# Designing a nanobody against a bacterial CENP-V/GFA domain protein

The target was a bacterial CENP-V/GFA domain-containing protein, and the sequence used may represent just one of its domains. The binding site spanned strands, the loops around them and a short helical stretch, mixing aromatic and charged side chains.

Target sequence: MQNGSCLCGAVAFTIDGELSQPSACHCGQCRKQSGHVWSSTWTHQDHLSFTASDTLTWFRASDTARRGFCRSCGSFLFWQHNDEDTISISMGALSEPTGLTLSKHIFVADKGDYYDITDDLPQRAQ

The binder was a nanobody (VHH) of 113 residues.

Starting sequence: DVQLQASGGGSVQAGGSLRLSCVASQNLSDFISVGWYRQVPGSQRERVALIFGSSIFYAGSVEGRFTISRDNAKNSIYLQMNNLKPEDSAVYYCRAFDHIAYWGQGTQVTVSS

The two are predicted to dock like this:
Amino acid sequence: MQNGSCLCGAVAFTIDGELSQPSACHCGQCRKQSGHVWSSTWTHQDHLSFTASDTLTWFRASDTARRGFCRSCGSFLFWQHNDEDTISISMGALSEPTGLTLSKHIFVADKGDYYDITDDLPQRAQ
Amino acid sequence: DVQLQASGGGSVQAGGSLRLSCVASQNLSDFISVGWYRQVPGSQRERVALIFGSSIFYAGSVEGRFTISRDNAKNSIYLQMNNLKPEDSAVYYCRAFDHIAYWGQGTQVTVSS
């Protein structure tokens, strides 16, 4: 079982189930919302339970997905594709130890120009 | 890029069985989830069965009658459909997901009463 929260604690949750290998997303929307590359893990939505969610707010920056954030502190917490039962969860929101290690980079075609990827992890253009 | 080839649809009488197959162009372990969806004309596509890691999830309407499985050596997912009902008639789609949804072409299942 894993715990997580936004910065201010007003969104808090537990995950009782499997977590995927984390990925780092380089897309422009993730960079705008998080301030840089956004790392996330996946679980099935039935494994995710909220202990506090009053400030959880959903934003649709695209027709294909919604983005969950805390409207009080701004933390970007969740991403979920339409009609998908799994949900992506910010690695930065998880309490340590997570037991997880970054496994790949995605949307590298949208990578910002201000940095290089210096690890040997697999890269996907999307 | 990712290709999914579904097969195995057809016509059966109520109470019959069908087995759907879907072959992926890459390793199934590369996806966050794989599964089967179905759609009746005029309705939204609905999840029938999903594999996420070691967990399997079914729509309530098919639980106990349908079984999803996968064979990683063959890059294939399967849907065994038993005790079929007219309400199961739909176009069935296999789906693989990792940040992007990849869909197979549909295969028609028609169940006669």

Residues are numbered sequentially along each chain, without an antibody numbering scheme. All structures, and all gains or losses in binding, were computed and never checked by experiment. Each round made one change to the baseline, the best design up to that point, and was compared with it.

## The CDR2 edge and the aromatic patch

Round 1 made the change G53L in CDR2, where glycine only grazed the target's E18. The model rated binding about the same, so the baseline stayed. Leucine packed against the target's E18 and S20, but hydrogen bonds from binder S33 to target E84 and from binder Y37 to the target's D83 backbone disappeared. The gains and losses may have cancelled.

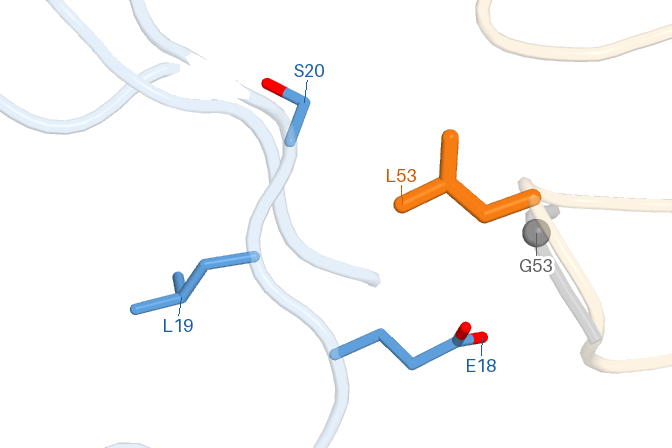
G53L near target E18, L19 and S20, with the old side chain gray, the new one orange and target residues blue. Throughout, dashed lines are the polar contacts of just the one model drawn; the description keeps to bonds found in a majority of the models.

Round 2 tested F97Y in CDR3. The phenylalanine lay against the target's W42, H81 and E84. This change was predicted to diminish binding greatly and was dropped. The model could not place the variant with confidence, leaving no contacts to inspect. Tyrosine adds only a hydroxyl, so the site may have lacked room for it or a partner to bond with it.

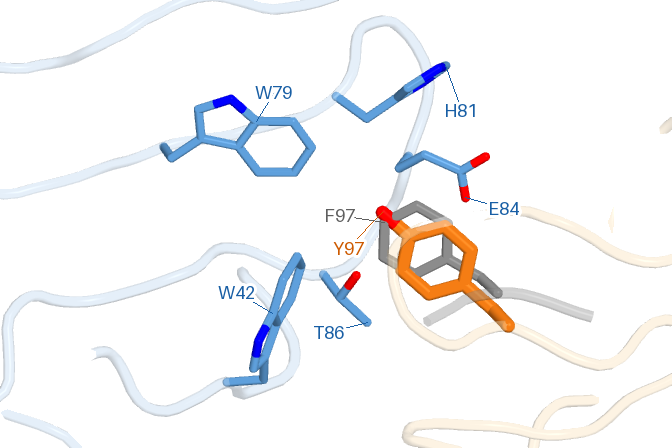
F97Y with target W42, W79, H81, E84 and T86.

## CDR1, CDR2 and the acidic loop

Round 3 introduced S29D at a CDR1 position with no lasting target contact. Predicted binding was essentially unchanged, and serine was retained. Aspartate found no steady partner either, which probably left its charge with little influence.

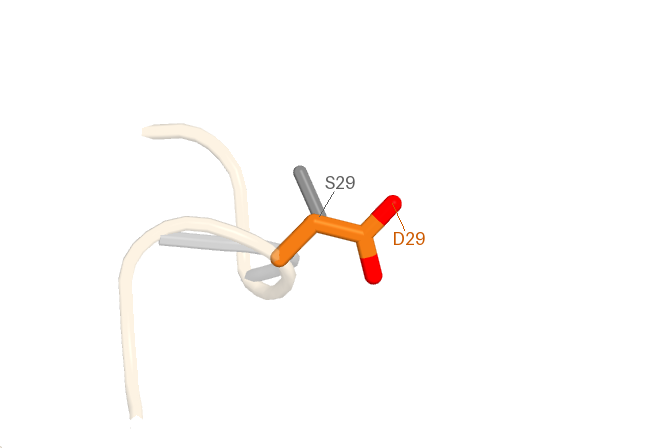
S29D, with no target residue near enough to draw.

In round 4, S33L replaced the CDR1 serine that hydrogen-bonded to the target's E84. By the model, the variant was far less likely to bind, and it was discarded. Leucine packed on the target's T86 but could not make the serine's bond, and binder Y37 lost its bond to the target's D83 backbone. Both bonds had vanished in round 1 at no net cost, so a bulky, nonpolar group beside the acidic loop was probably part of the problem.

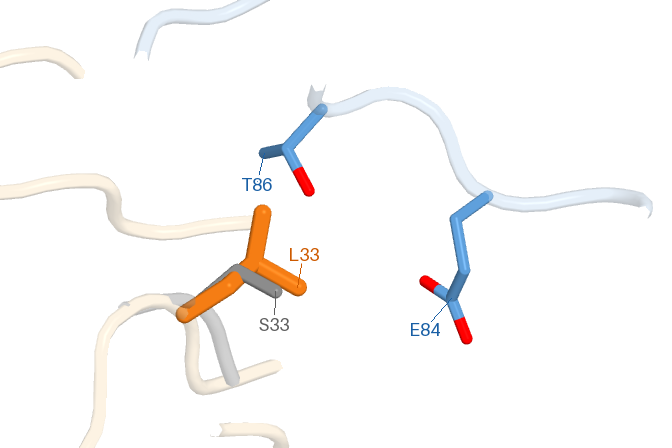
S33L next to target E84 and T86.

Round 5 tried L50R in CDR2, where leucine made only glancing contact with the target's H44 and D85. The change was predicted to diminish binding and was not kept. Arginine formed a salt bridge with D85, while binder S33 and Y37 lost their hydrogen bonds and binder R47 stopped packing on D85. Since R47 already paired with that aspartate, a second arginine may have mostly competed with it.

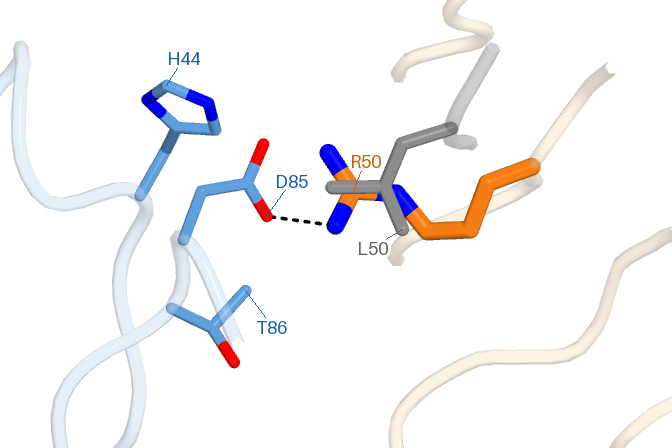
L50R with target H44, D85 and T86.

## The W42 face and its rim

Round 6 changed F97 to leucine (F97L), replacing the ring that touched the target's W42, H81 and E84. A large drop in binding was predicted, so phenylalanine stayed. Leucine reached only W42. Together with the tyrosine result, this suggested a space suited to a flat, nonpolar ring, which leucine underfilled.

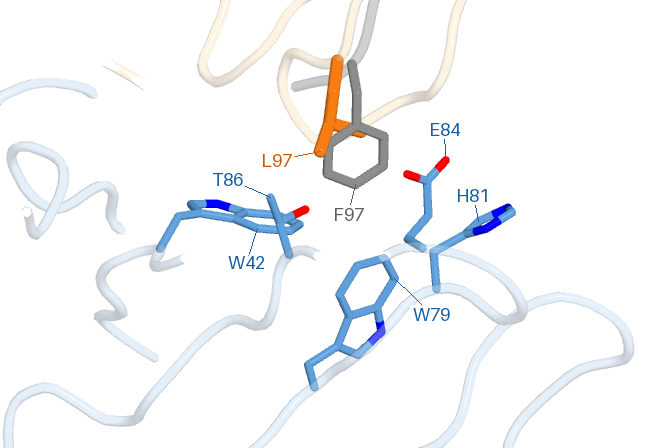
F97L among target W42, W79, H81, E84 and T86.

Round 7 made the change I32F in CDR1, where isoleucine rested on the target's W42 and T86. The model judged this design much less likely to bind, and it was set aside. No reliable binding arrangement emerged. A rigid ring may have been too large for the space that isoleucine occupied.

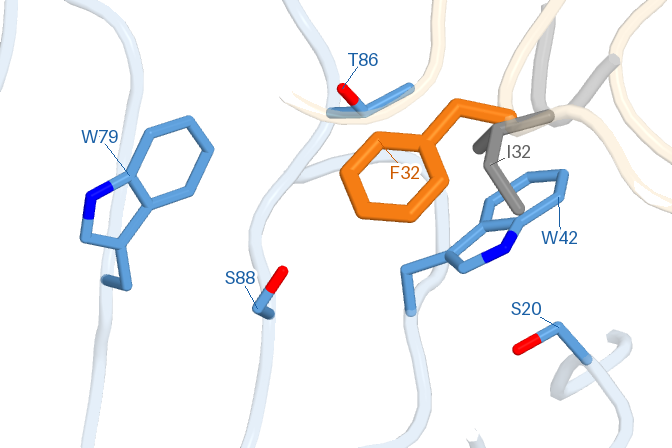
I32F with target S20, W42, W79, T86 and S88.

Round 8 examined F57R in CDR2, where the ring packed against the target's H44. The change was predicted to diminish binding sharply, and the baseline held. Arginine still touched H44 and added a salt bridge to the target's D46 and a hydrogen bond to its H47, so the contacts did not readily explain the loss. Exposed polar pairs must compete with water, and these may have been worth less than the aromatic packing they replaced.

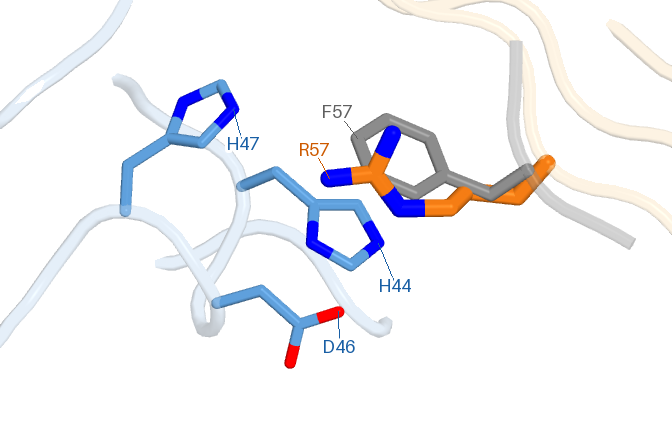
F57R beside target H44, D46 and H47.

## CDR3 and the residues around H81 and T86

Round 9 introduced A101I in CDR3, where alanine scarcely reached the target's H81. This was predicted to boost binding, and the variant became the baseline. Isoleucine packed on the target's H81 and D83. Binder H99 gained packing on the target's W79 and F107, and binder R95 bonded to the D83 backbone, although binder Y37, R47 and D98 gave up some contacts. The larger side chain probably filled a gap and helped settle CDR3 against the target.

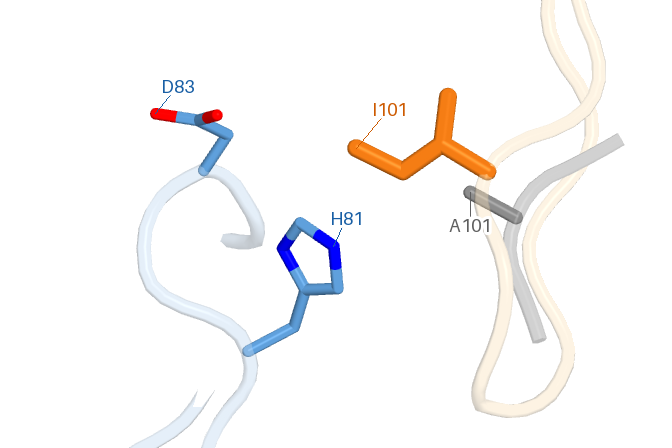
A101I near target H81 and D83.

In round 10, S33R put arginine in place of the serine bonded to the target's E84. By the model, binding became far less likely, so the change was rejected. Arginine formed salt bridges with the target's E84 and D85, but the nanobody shifted. Binder R47 lost its bridge to D85, and binder F52 and F57 came away from the target's E18 and H44, respectively. As with leucine, the likely trouble was size, which complementary charge did not offset.

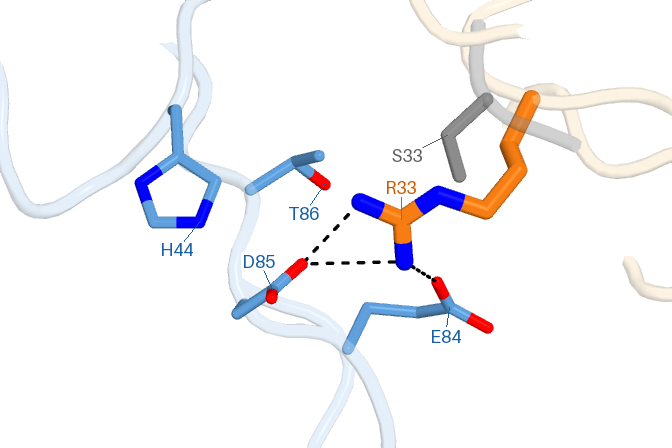
S33R with target H44, E84, D85 and T86.

Round 11 repeated I32F on the baseline carrying I101, with isoleucine 32 still against the target's W42 and T86. Predicted binding again fell steeply, and the change was dropped. Once more the model found no trustworthy placement, suggesting that the altered CDR3 had opened no room for a ring.

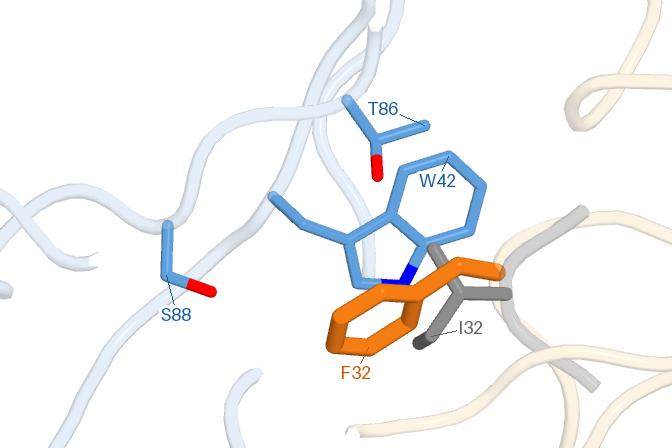
I32F near target W42, T86 and S88.

Round 12 tested I101V, shortening the side chain that packed on the target's H81 and D83. The variant was less likely to bind, by the model, so isoleucine remained. Valine kept H81 but missed D83, and binder H99 lost its packing on the target's W79, though binder D98 gained contact with the target's R124. Like alanine, valine appeared too short to fill this space.

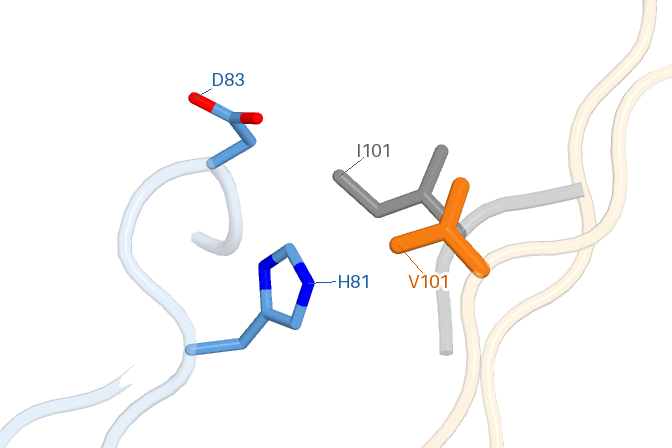
I101V beside target H81 and D83.

Round 13 made the change I100R in CDR3. In this baseline, the isoleucine only brushed the target's Q126. The model predicted a boost in binding, and this design became the baseline, carrying both I101 and R100. Arginine had no steady target partner, so direct contact did not explain the gain. Elsewhere, binder S55 gained hydrogen bonds to the target's E18, while binder H99 left the target's I106. A charged group may simply have suited an exposed position better than a hydrophobic one.

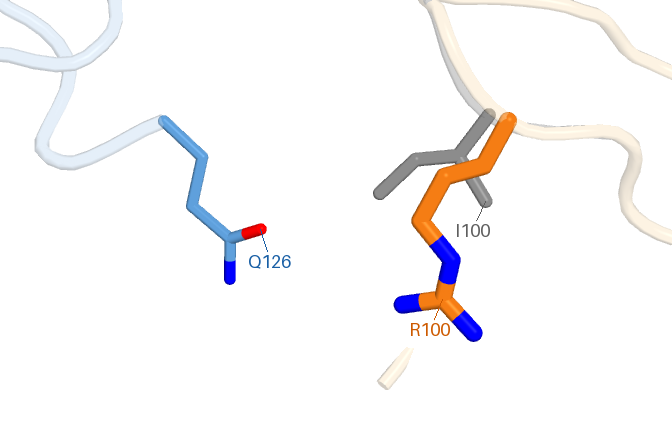
I100R with target Q126.

## Contacts at W42 and E18

Round 14 tried I32A, trimming the isoleucine that lay on the target's W42 and T86. The change was predicted to diminish binding greatly and was not adopted. Alanine kept W42 but lost T86. Binder D98 gained polar contacts with the target's W42 and K104, but binder S33 lost its bond to target E84 and binder F52 its packing on target E18. Position 32 thus seemed to need a close fit, with alanine too small and phenylalanine too large.

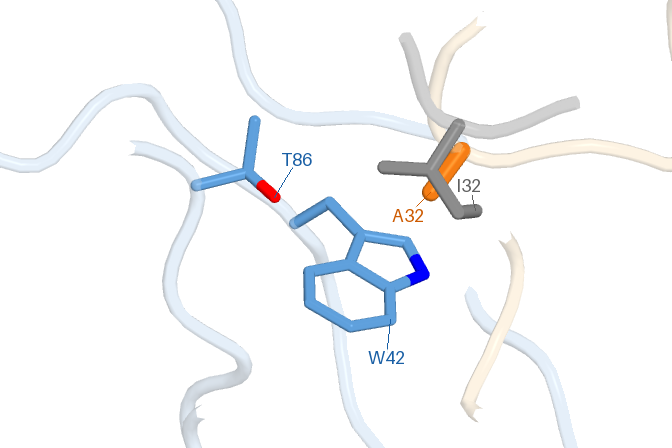
I32A next to target W42 and T86.

Round 15 introduced S54N in CDR2, where serine bonded to the target's E18 through its side chain and by a backbone hydrogen bond. The model found binding about equally likely, and the baseline was kept. Asparagine preserved only the backbone bond, suggesting that the serine hydroxyl contributed little.

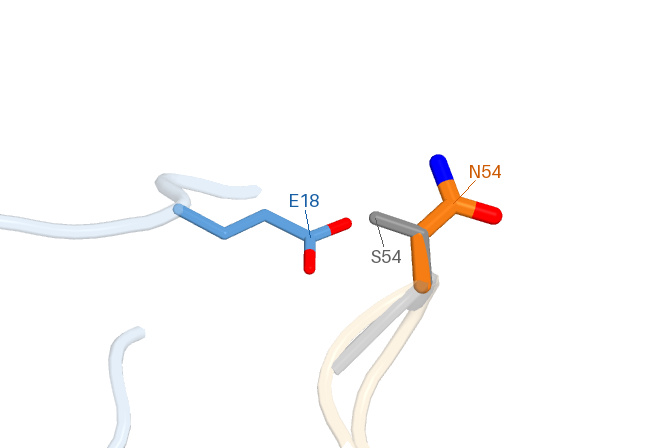
S54N beside target E18.

In round 16, I32Y replaced the isoleucine against the target's W42 and T86 with tyrosine. This design was far less likely to bind, by the model, and was discarded. As with phenylalanine, no dependable arrangement was found, consistent with a space too tight for an aromatic ring.

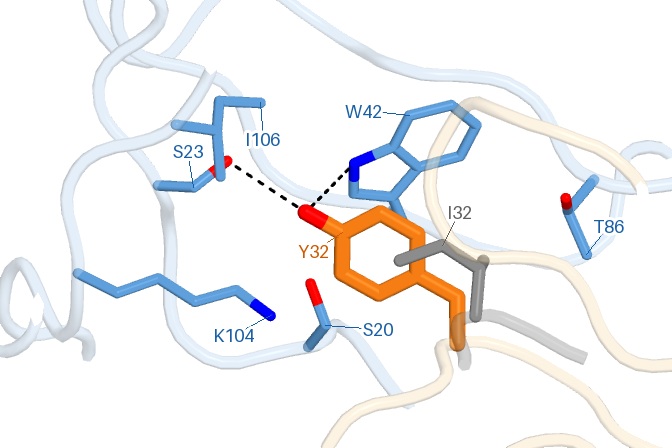
I32Y with target S20, S23, W42, T86, K104 and I106.

Round 17 revisited F97L on the current baseline, where the ring touched the target's W79 as well as W42, H81 and E84. Again the change was predicted to diminish binding severely, and it was rejected. Leucine held W42 and E84 but missed W79 and H81, while binder I32 lost the target's T86. The ring probably both filled its own site and supported neighbouring contacts.

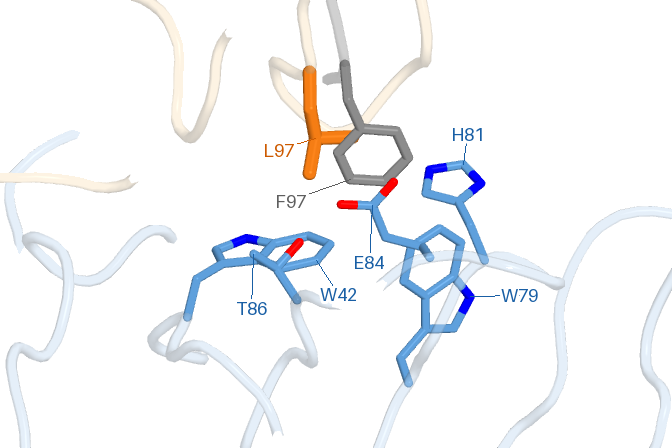
F97L with target W42, W79, H81, E84 and T86.

## The whole interface

The best design came from round 13 and carried A101I and I100R. By the model, it was far more likely to bind than the starting nanobody, and its interface was predicted with confidence.

Final sequence: DVQLQASGGGSVQAGGSLRLSCVASQNLSDFISVGWYRQVPGSQRERVALIFGSSIFYAGSVEGRFTISRDNAKNSIYLQMNNLKPEDSAVYYCRAFDHRIYWGQGTQVTVSS

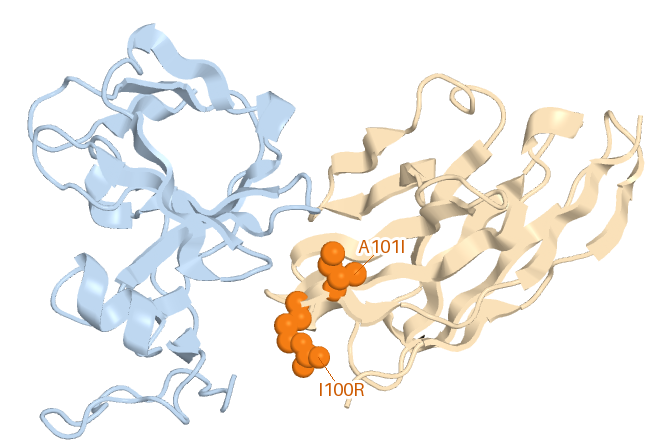
The final complex, with the target pale blue, the binder pale orange and the side chains that differ from the start as orange spheres.

The predictions favored close packing around the target's W42, supplied by binder I32, F52, F97 and H99. Position 32 needed a medium-sized, branched side chain spanning W42 and T86. Position 97 needed phenylalanine against W42, W79, H81 and E84, and position 101 preferred isoleucine, long enough to reach both H81 and D83. At position 57, an aromatic ring on the target's H44 was favored over arginine.

Around this core, the favored design kept a small serine at 33 and paired binder R47, R95 and D98 with target D85, E84 and R124, respectively. Binder S54 and S55 bonded to the target's E18. Position 100 preferred arginine despite having no steady partner, while positions 29, 53 and 54 tolerated the changes tried.

The predictions argued against rings or alanine at 32, tyrosine or leucine at 97, and bulky side chains at 33. They also argued against arginine at 33, 50 or 57, where a new salt bridge to the target's acidic residues each time came with weaker predicted binding.